The target is a winged helix-turn-helix domain-containing protein from Streptomyces: MSSYPLVGDGIDPVVLSRTLSLPHPQMRVVAFYLTARKDPEFDYGVVMTGQEIAEAIDMNRTTFSKQLPVLTKAGWLRVAQRHGNVTYYGLGPVAEPERSNVVPLRRTA

The starting design is a 94-residue minibinder: SPEEFYEVGAEILDKMLKEIEKIDPNVDKEEFRRKMEEIKKRFGELVPYLSELEAQNAVVLFIFGASDAKTAEELLKALEKILDKVEEVIKKKQ

Co-folded model of the target and the binder:
């Protein structure tokens, strides 16, 4: 818990609410990635190994590893960078802030 | 806004209420519901004094607290401890 980086950029509350549809292990993993520091030099990936992350969120390493492909396929995570045997993940398109993606109708009218 | 994080936090607490029987089959559902409503009320009373980041942090801690609890009693204690810390933060700003 104390190694969890809660001082980065804020989270969009709409994005955080989207995690409510996930099973608890996946909510925990996504909550970690939403608050963790992203490194611009690593394509905004979280520069931590899977072992380091599993320990930080007090999750069994195997249980944690099983979440990664599911969350990546669902669009919550993406592979940011591979560095030897280590894969760094970042946030995927599902986790993008809920900004106005809708072109205002007034602009098109 | 801090109020938007209150709404997310309240929804997380409601999810815990719906799923508590899977975690703790011996739970007294009505007593648990009553205590969860008290927690939601207490959090709501604190939100006007919180920055957006502080409210965000409280909600994230609810998620981690829910994931760790093995009984209804453990869950309630974890949530109350989180709110105690929120109150400490508010008092230090005064």
């Amino acid at each position: 818990m104390s190694s969890y980086p809660l001082v980065g950029d804020g989270i969009d509350p709409v994005v955080l609410s989207r995690t409510l549809s996930l099973p608890h292990p996946q909510m925990r993993v996504v909550a970690f990635y939403l608050t963790a520091r992203k490194d611009p030099e690593f394509d905004y990936g979280v520069v931590m190994t899977g072992q380091e992350i599993a320990e930080a969120i007090d999750m069994n390493r195997t249980t944690f590893s099983k979440q990664l492909p599911v969350l990546t396929k669902a669009g919550w995570l993406r592979v940011a960078q591979r560095h030897g045997n280590v894969t760094y993940y970042g946030l995927g398109p599902v986790a993008e802030p809920e900004r106005s993606n809708v072109v205002p109708l007034r602009r098109t009218a | 806004s801090p109020e938007e994080f209150y709404e997310v936090g309240a929804e997380i607490l409601d999810k815990m209420l719906k799923e508590i029987e899977k975690i703790d089959p011996n739970v007294d559902k009505e007593e648990f519901r009553r205590k969860m409503e008290e927690i939601k009320k207490r959090f709501g009373e604190l939100v006007p004094y919180l920055s957006e980041l502080e409210a965000q942090n409280a909600v994230v801690l609810f998620i981690f607290g829910a994931s760790d609890a093995k009984t209804a009693e453990e869950l309630l204690k974890a949530l109350e401890k989180i709110l105690d810390k929120v109150e400490e933060v508010i008092k230090k700003k005064q």

The target site combines helical residues, including nonpolar L16, L20 and M27 and polar H24 and R28, with loop residues such as Y4 and I11. Every structure and binding change here is computed; none is measured in a lab.

Problem: Would the E19T variant outcompete the starting design for the target?

Solution: Plausibly not; they are predicted to be evenly matched. With either glutamate or threonine at this helix 1 position, the binder has no reliable placement on the target. The start remains the running best.

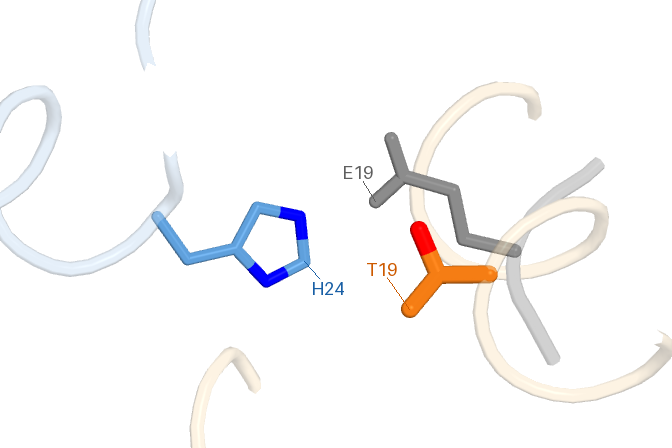
E19T near target H24, with the old side chain gray, the new one orange and target residues blue. Only one of the repeated predictions is pictured each time, with dashes for its possible hydrogen bonds; only those that persist from model to model count as bonds in the text.

Problem: Is binding to the target enhanced by D68V?

Solution: No, predicted binding is essentially unaltered. Trading a loop charge for a nonpolar group leaves the placement uncertain, so we stay with the start.

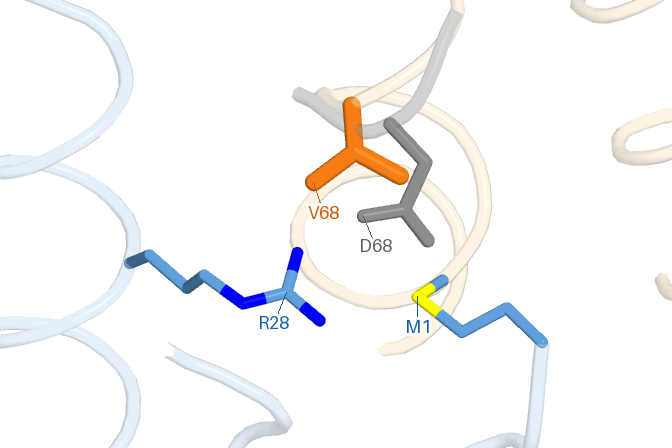
D68V with target M1 and R28.

Problem: Would you keep the I12F variant or drop it?

Solution: Keep it; predicted binding improves greatly. The binder now takes a definite position, with F12 of helix 1 against target L20 and M27. The ring probably covers this hydrophobic patch as isoleucine cannot. This is the new running best.

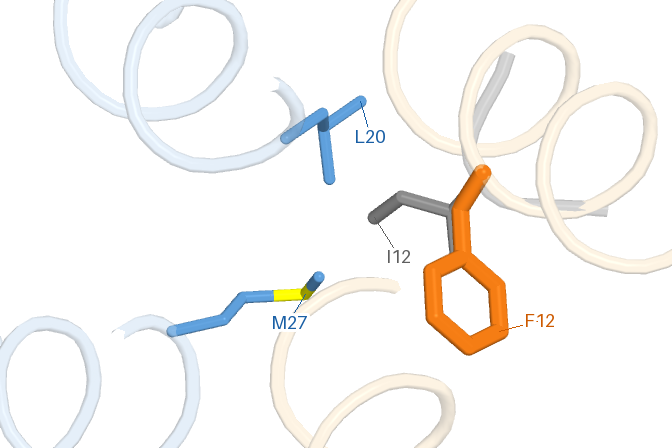
I12F with target L20 and M27.

Problem: What verdict describes the binding consequence of F5G?

Solution: Decline, predicted to be steep. Binder F5, in helix 1, rests on target P13 and L16; with glycine, the binder no longer docks reliably. Glycine removes the ring and may also loosen the helix.

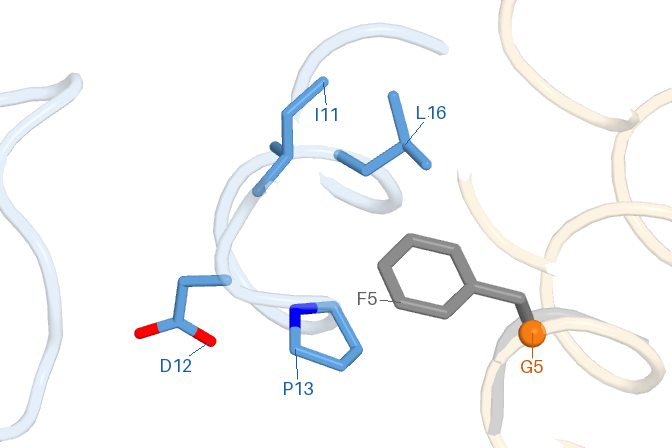
F5G with target I11, P13 and L16.

Problem: Could M16L/I63Q boost affinity for the target?

Solution: No, predicted affinity falls sharply. Binder M16 in helix 1 meets target H24, and binder I63 in helix 3 meets target M27; the variant has no dependable placement. Polar glutamine may suit that surface poorly, but either mutation could be responsible.

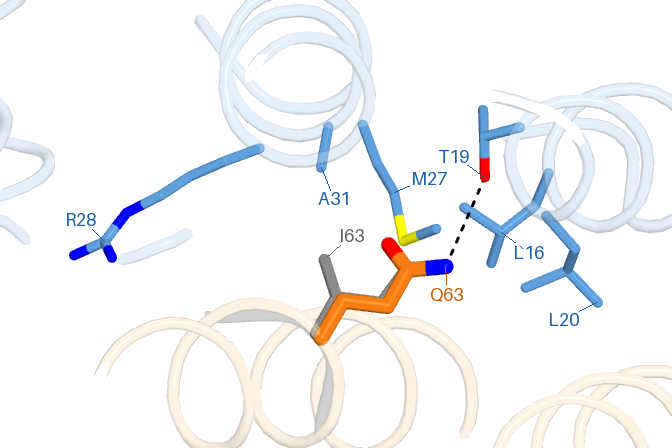
I63Q with target L16, M27, R28 and A31.

Problem: Would L61E/K92E outcompete the running best?

Solution: Yes, it is predicted to, and both mutations carry forward. In helix 3, binder L61 lies against target Y4, whereas E61 only grazes target M1. Position 92, in helix 4, has no lasting contact either way. Binder I63 gains target A31, binder K15 loses target M27, and binder D68 parts from the like-charged target D58. Reduced repulsion may help, though neither mutation can be credited alone.

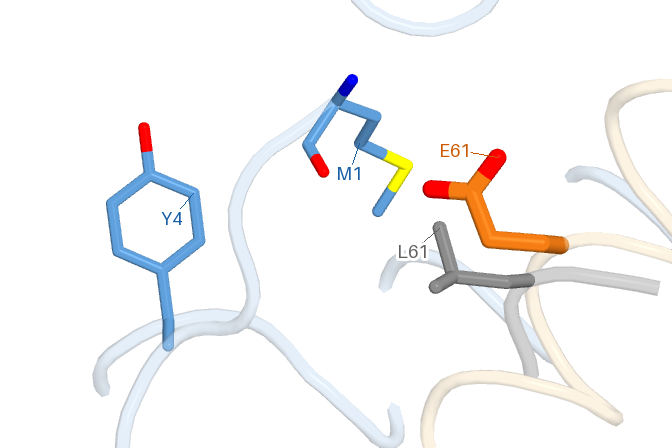
L61E with target M1 and Y4.

Problem: Is binding enhanced by I63K?

Solution: No, predicted binding is greatly diminished. Binder I63 nestles among target M27, R28 and A31, and lysine leaves the docking uncertain. Burying a positive charge beside arginine is probably costly.

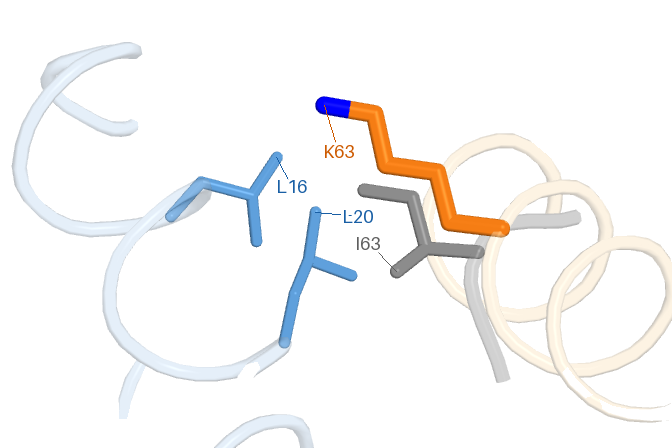
I63K with target L16 and L20, the old binder overlaid on the new pose.

Problem: Would you keep S67Q or drop it?

Solution: Drop it; predicted binding suffers badly. Binder loop residue S67 makes a backbone hydrogen bond to target H24; glutamine instead leans on target H24 and R28. Binder K15 regains target M27, but binder I63 loses target R28 and A31, and binder D68 nears target D58 again. The longer side chain may pry helix 3 away.

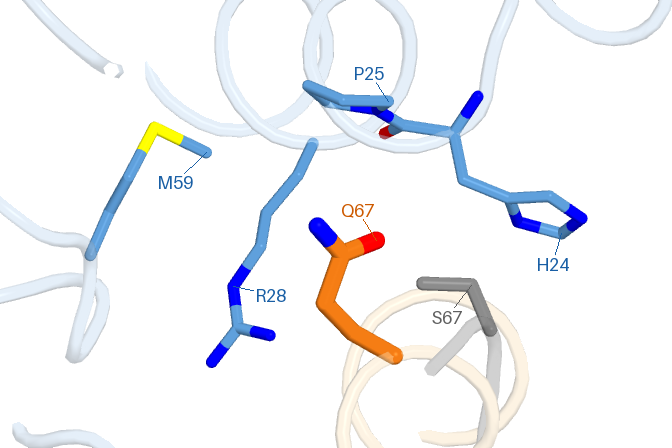
S67Q with target H24 and R28.

Problem: What effect does S1D have on binding?

Solution: None, by prediction. Neither residue at the binder's N terminus engages the target consistently. Although binder K15 picks up target M27, the running best stands.

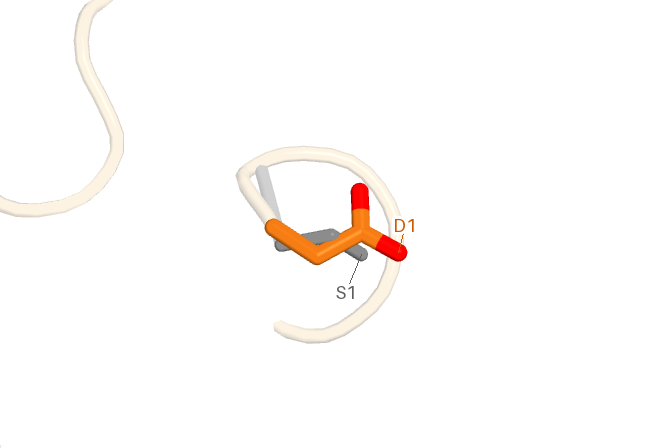
S1D, with no target residue near enough to draw.

Problem: Could Q56W/S67H boost affinity?

Solution: No, a large drop is predicted. Binder Q56, in helix 3, touches target I11 and hydrogen-bonds to its backbone. Tryptophan loses that bond while spreading over target I11, L16, L34 and T35. Binder H67 gives up the bond to target H24 and merely brushes target R28. The binder shifts, and its I63 loses target R28 and A31. Added bulk seems a poor substitute for these bonds, though the two effects cannot be separated.

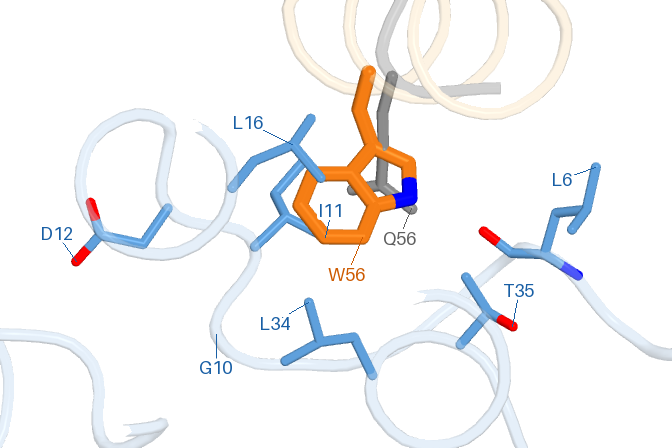
Q56W with target I11, L16, L34 and T35.

Problem: Would V60L outcompete the running best?

Solution: Yes, it is expected to. Binder V60, in helix 3, reaches only target T35; leucine also reaches target I11 and L16, apparently filling spare hydrophobic space. Binder K15 gains target M27 as well. V60L joins the running best.

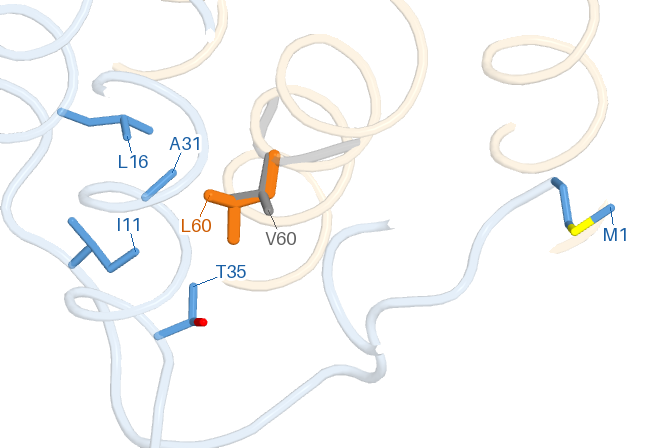
V60L with target I11, L16 and T35.

Problem: Is binding enhanced by E61D?

Solution: No, it is computed to be essentially unaltered. Binder E61 now skims target Y4, while aspartate sits against target M1. A salt bridge forms between binder D68 and target R28 without evident benefit, and E61 stays.

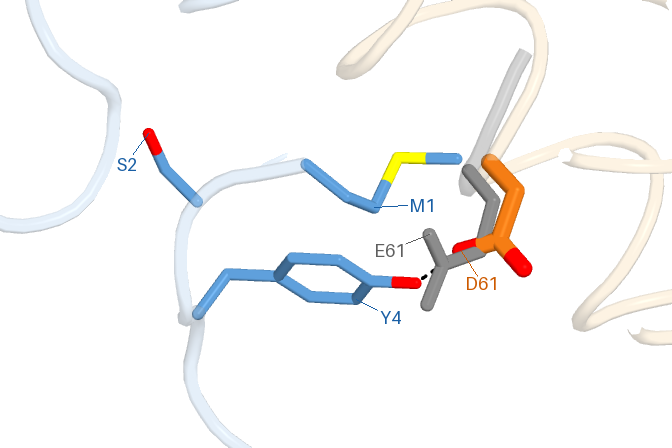
E61D with target M1, S2 and Y4.

Problem: Would you keep F64K or drop it?

Solution: Drop it; modelled binding suffers severely. Binder F64, in helix 3, fits among target Y4, R28, A31, F32 and I57, with a backbone hydrogen bond to R28. Lysine only grazes target S3, Y4, R28 and A56. Binder L60 also loses target I11, and binder S67 its bond to target H24. A flexible, charged chain presumably cannot fill the ring's pocket, and new contacts elsewhere do not compensate.

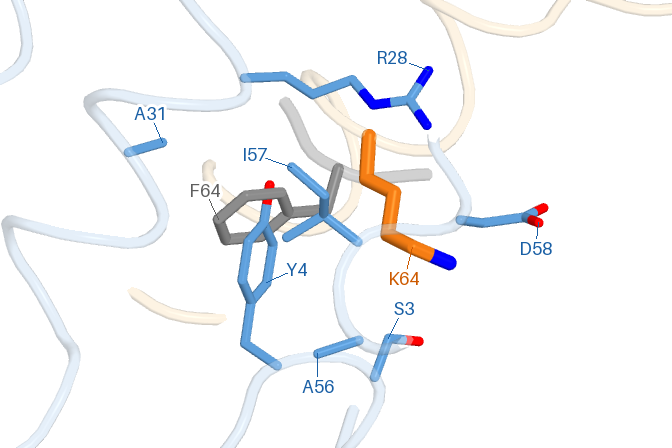
F64K with target Y4, R28, A31 and I57.

Problem: Which word sums up the binding consequence of F12Y/K85L?

Solution: Decline, and a large one in the prediction. Binder Y12 retains target L20 and M27 and adds H24, while position 85 in helix 4 has no lasting contact before or after. Binder K15 gains a bond to target L22's backbone, but binder E11 loses its bond to target S17, and binder M16 and S67 lose their holds on target H24. The hydroxyl may disturb the fit, though K85L cannot be ruled out.

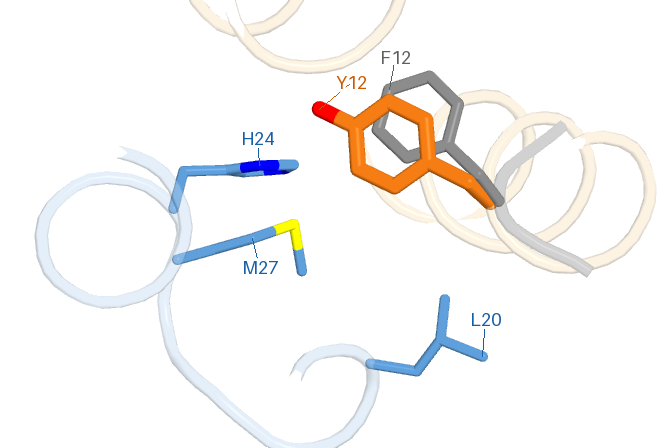
F12Y with target L20, H24 and M27.

Problem: Could F5I boost affinity?

Solution: No, it is predicted to reduce binding. Phenylalanine spans target P13 and L16, but isoleucine reaches only P13, and binder V8 trades target P13 for L20. As with glycine, insufficient reach is a plausible cause.

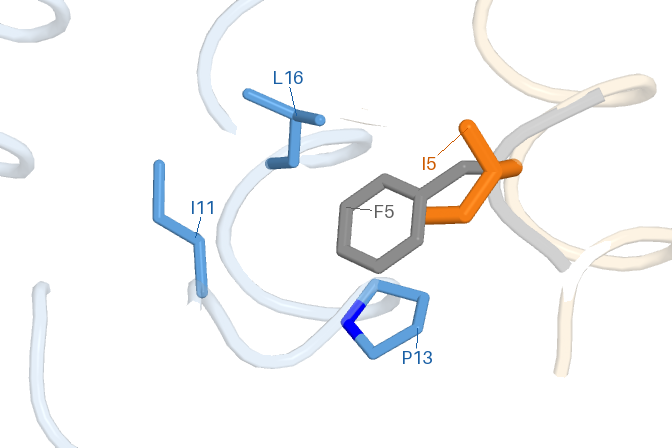
F5I with target I11, P13 and L16.

Problem: Would L60A outcompete the running best?

Solution: No, it is predicted to lose by a wide margin. Alanine gives up leucine's contacts with target I11 and L16 and scarcely reaches T35, probably leaving a cavity. Target R28 parts from binder F64 and meets binder S67 and D68 instead.

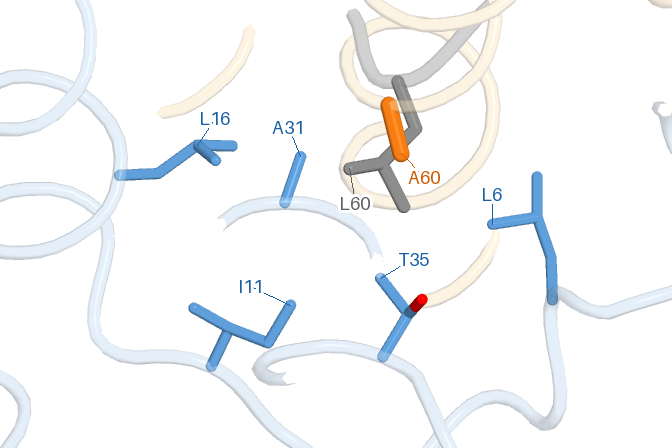
L60A with target I11, L16 and T35.

Problem: Is binding enhanced by V8N?

Solution: No, computed binding is much diminished. Binder V8, in helix 1, lies against target P13, L16 and S17. Asparagine keeps the first two and hydrogen-bonds to P13's backbone, while binder D68 pairs with target R28. These gains may not repay the cost of stripping water from an amide in a largely nonpolar spot.

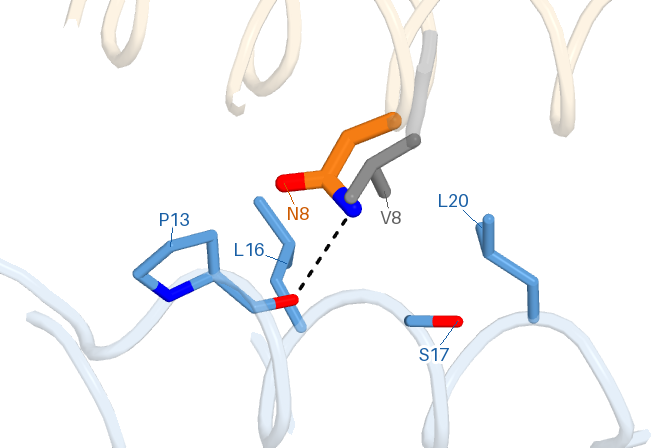
V8N with target P13, L16 and S17.

Problem: Would you keep Q56M/L60I or drop it?

Solution: Drop it; predicted binding suffers greatly. Methionine still touches target G10 and I11 but lacks glutamine's hydrogen bond. Isoleucine keeps leucine's partners and adds target Y4, while binder I63 loses target R28. The missing bond, the altered branching or both may be to blame.

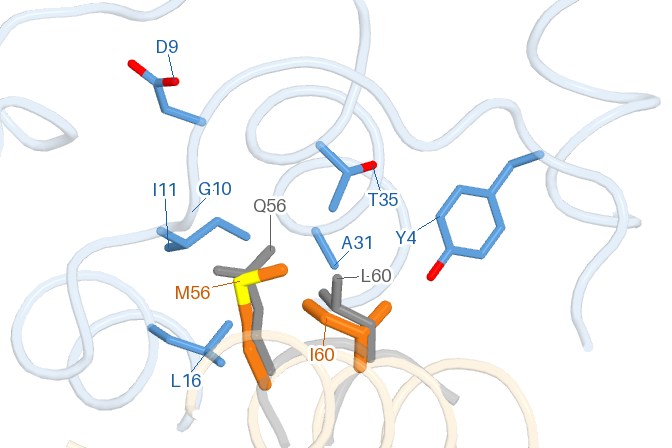
Q56M/L60I with target Y4, G10, I11, L16 and T35.

The best variant overall is I12F/V60L/L61E/K92E, which has a confidently modelled interface and is predicted to bind far better than the start: SPEEFYEVGAEFLDKMLKEIEKIDPNVDKEEFRRKMEEIKKRFGELVPYLSELEAQNAVLEFIFGASDAKTAEELLKALEKILDKVEEVIKEKQ

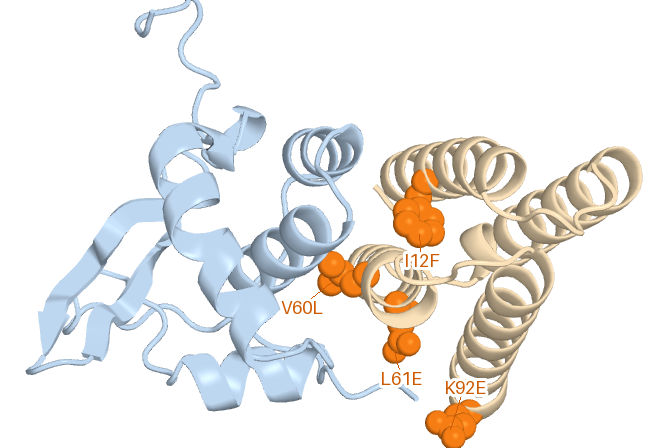
The final complex, with the target pale blue, the binder pale orange and side chains that differ from the start as orange spheres.

So what does this target want? The predictions favor a closely fitted hydrophobic face on two binder helices. On helix 1, that means aromatic F5 and small, nonpolar V8 over target P13 and L16, with the F12 ring on target L20 and M27. On helix 3, it means leucine at 60 reaching target I11, L16 and T35, nonpolar I63 beside target M27 and A31, and aromatic F64 among target Y4, F32 and I57.

Around that face, they favor retaining the hydrogen bonds from binder Q56 to target I11 and from binder S67 to target H24, and they accept either acidic residue at binder position 61. They disfavor shrinking the central side chains, making them polar or charged, and adding bulk at binder position 67. An extra salt bridge at the rim does not rescue predicted binding once the central packing is lost.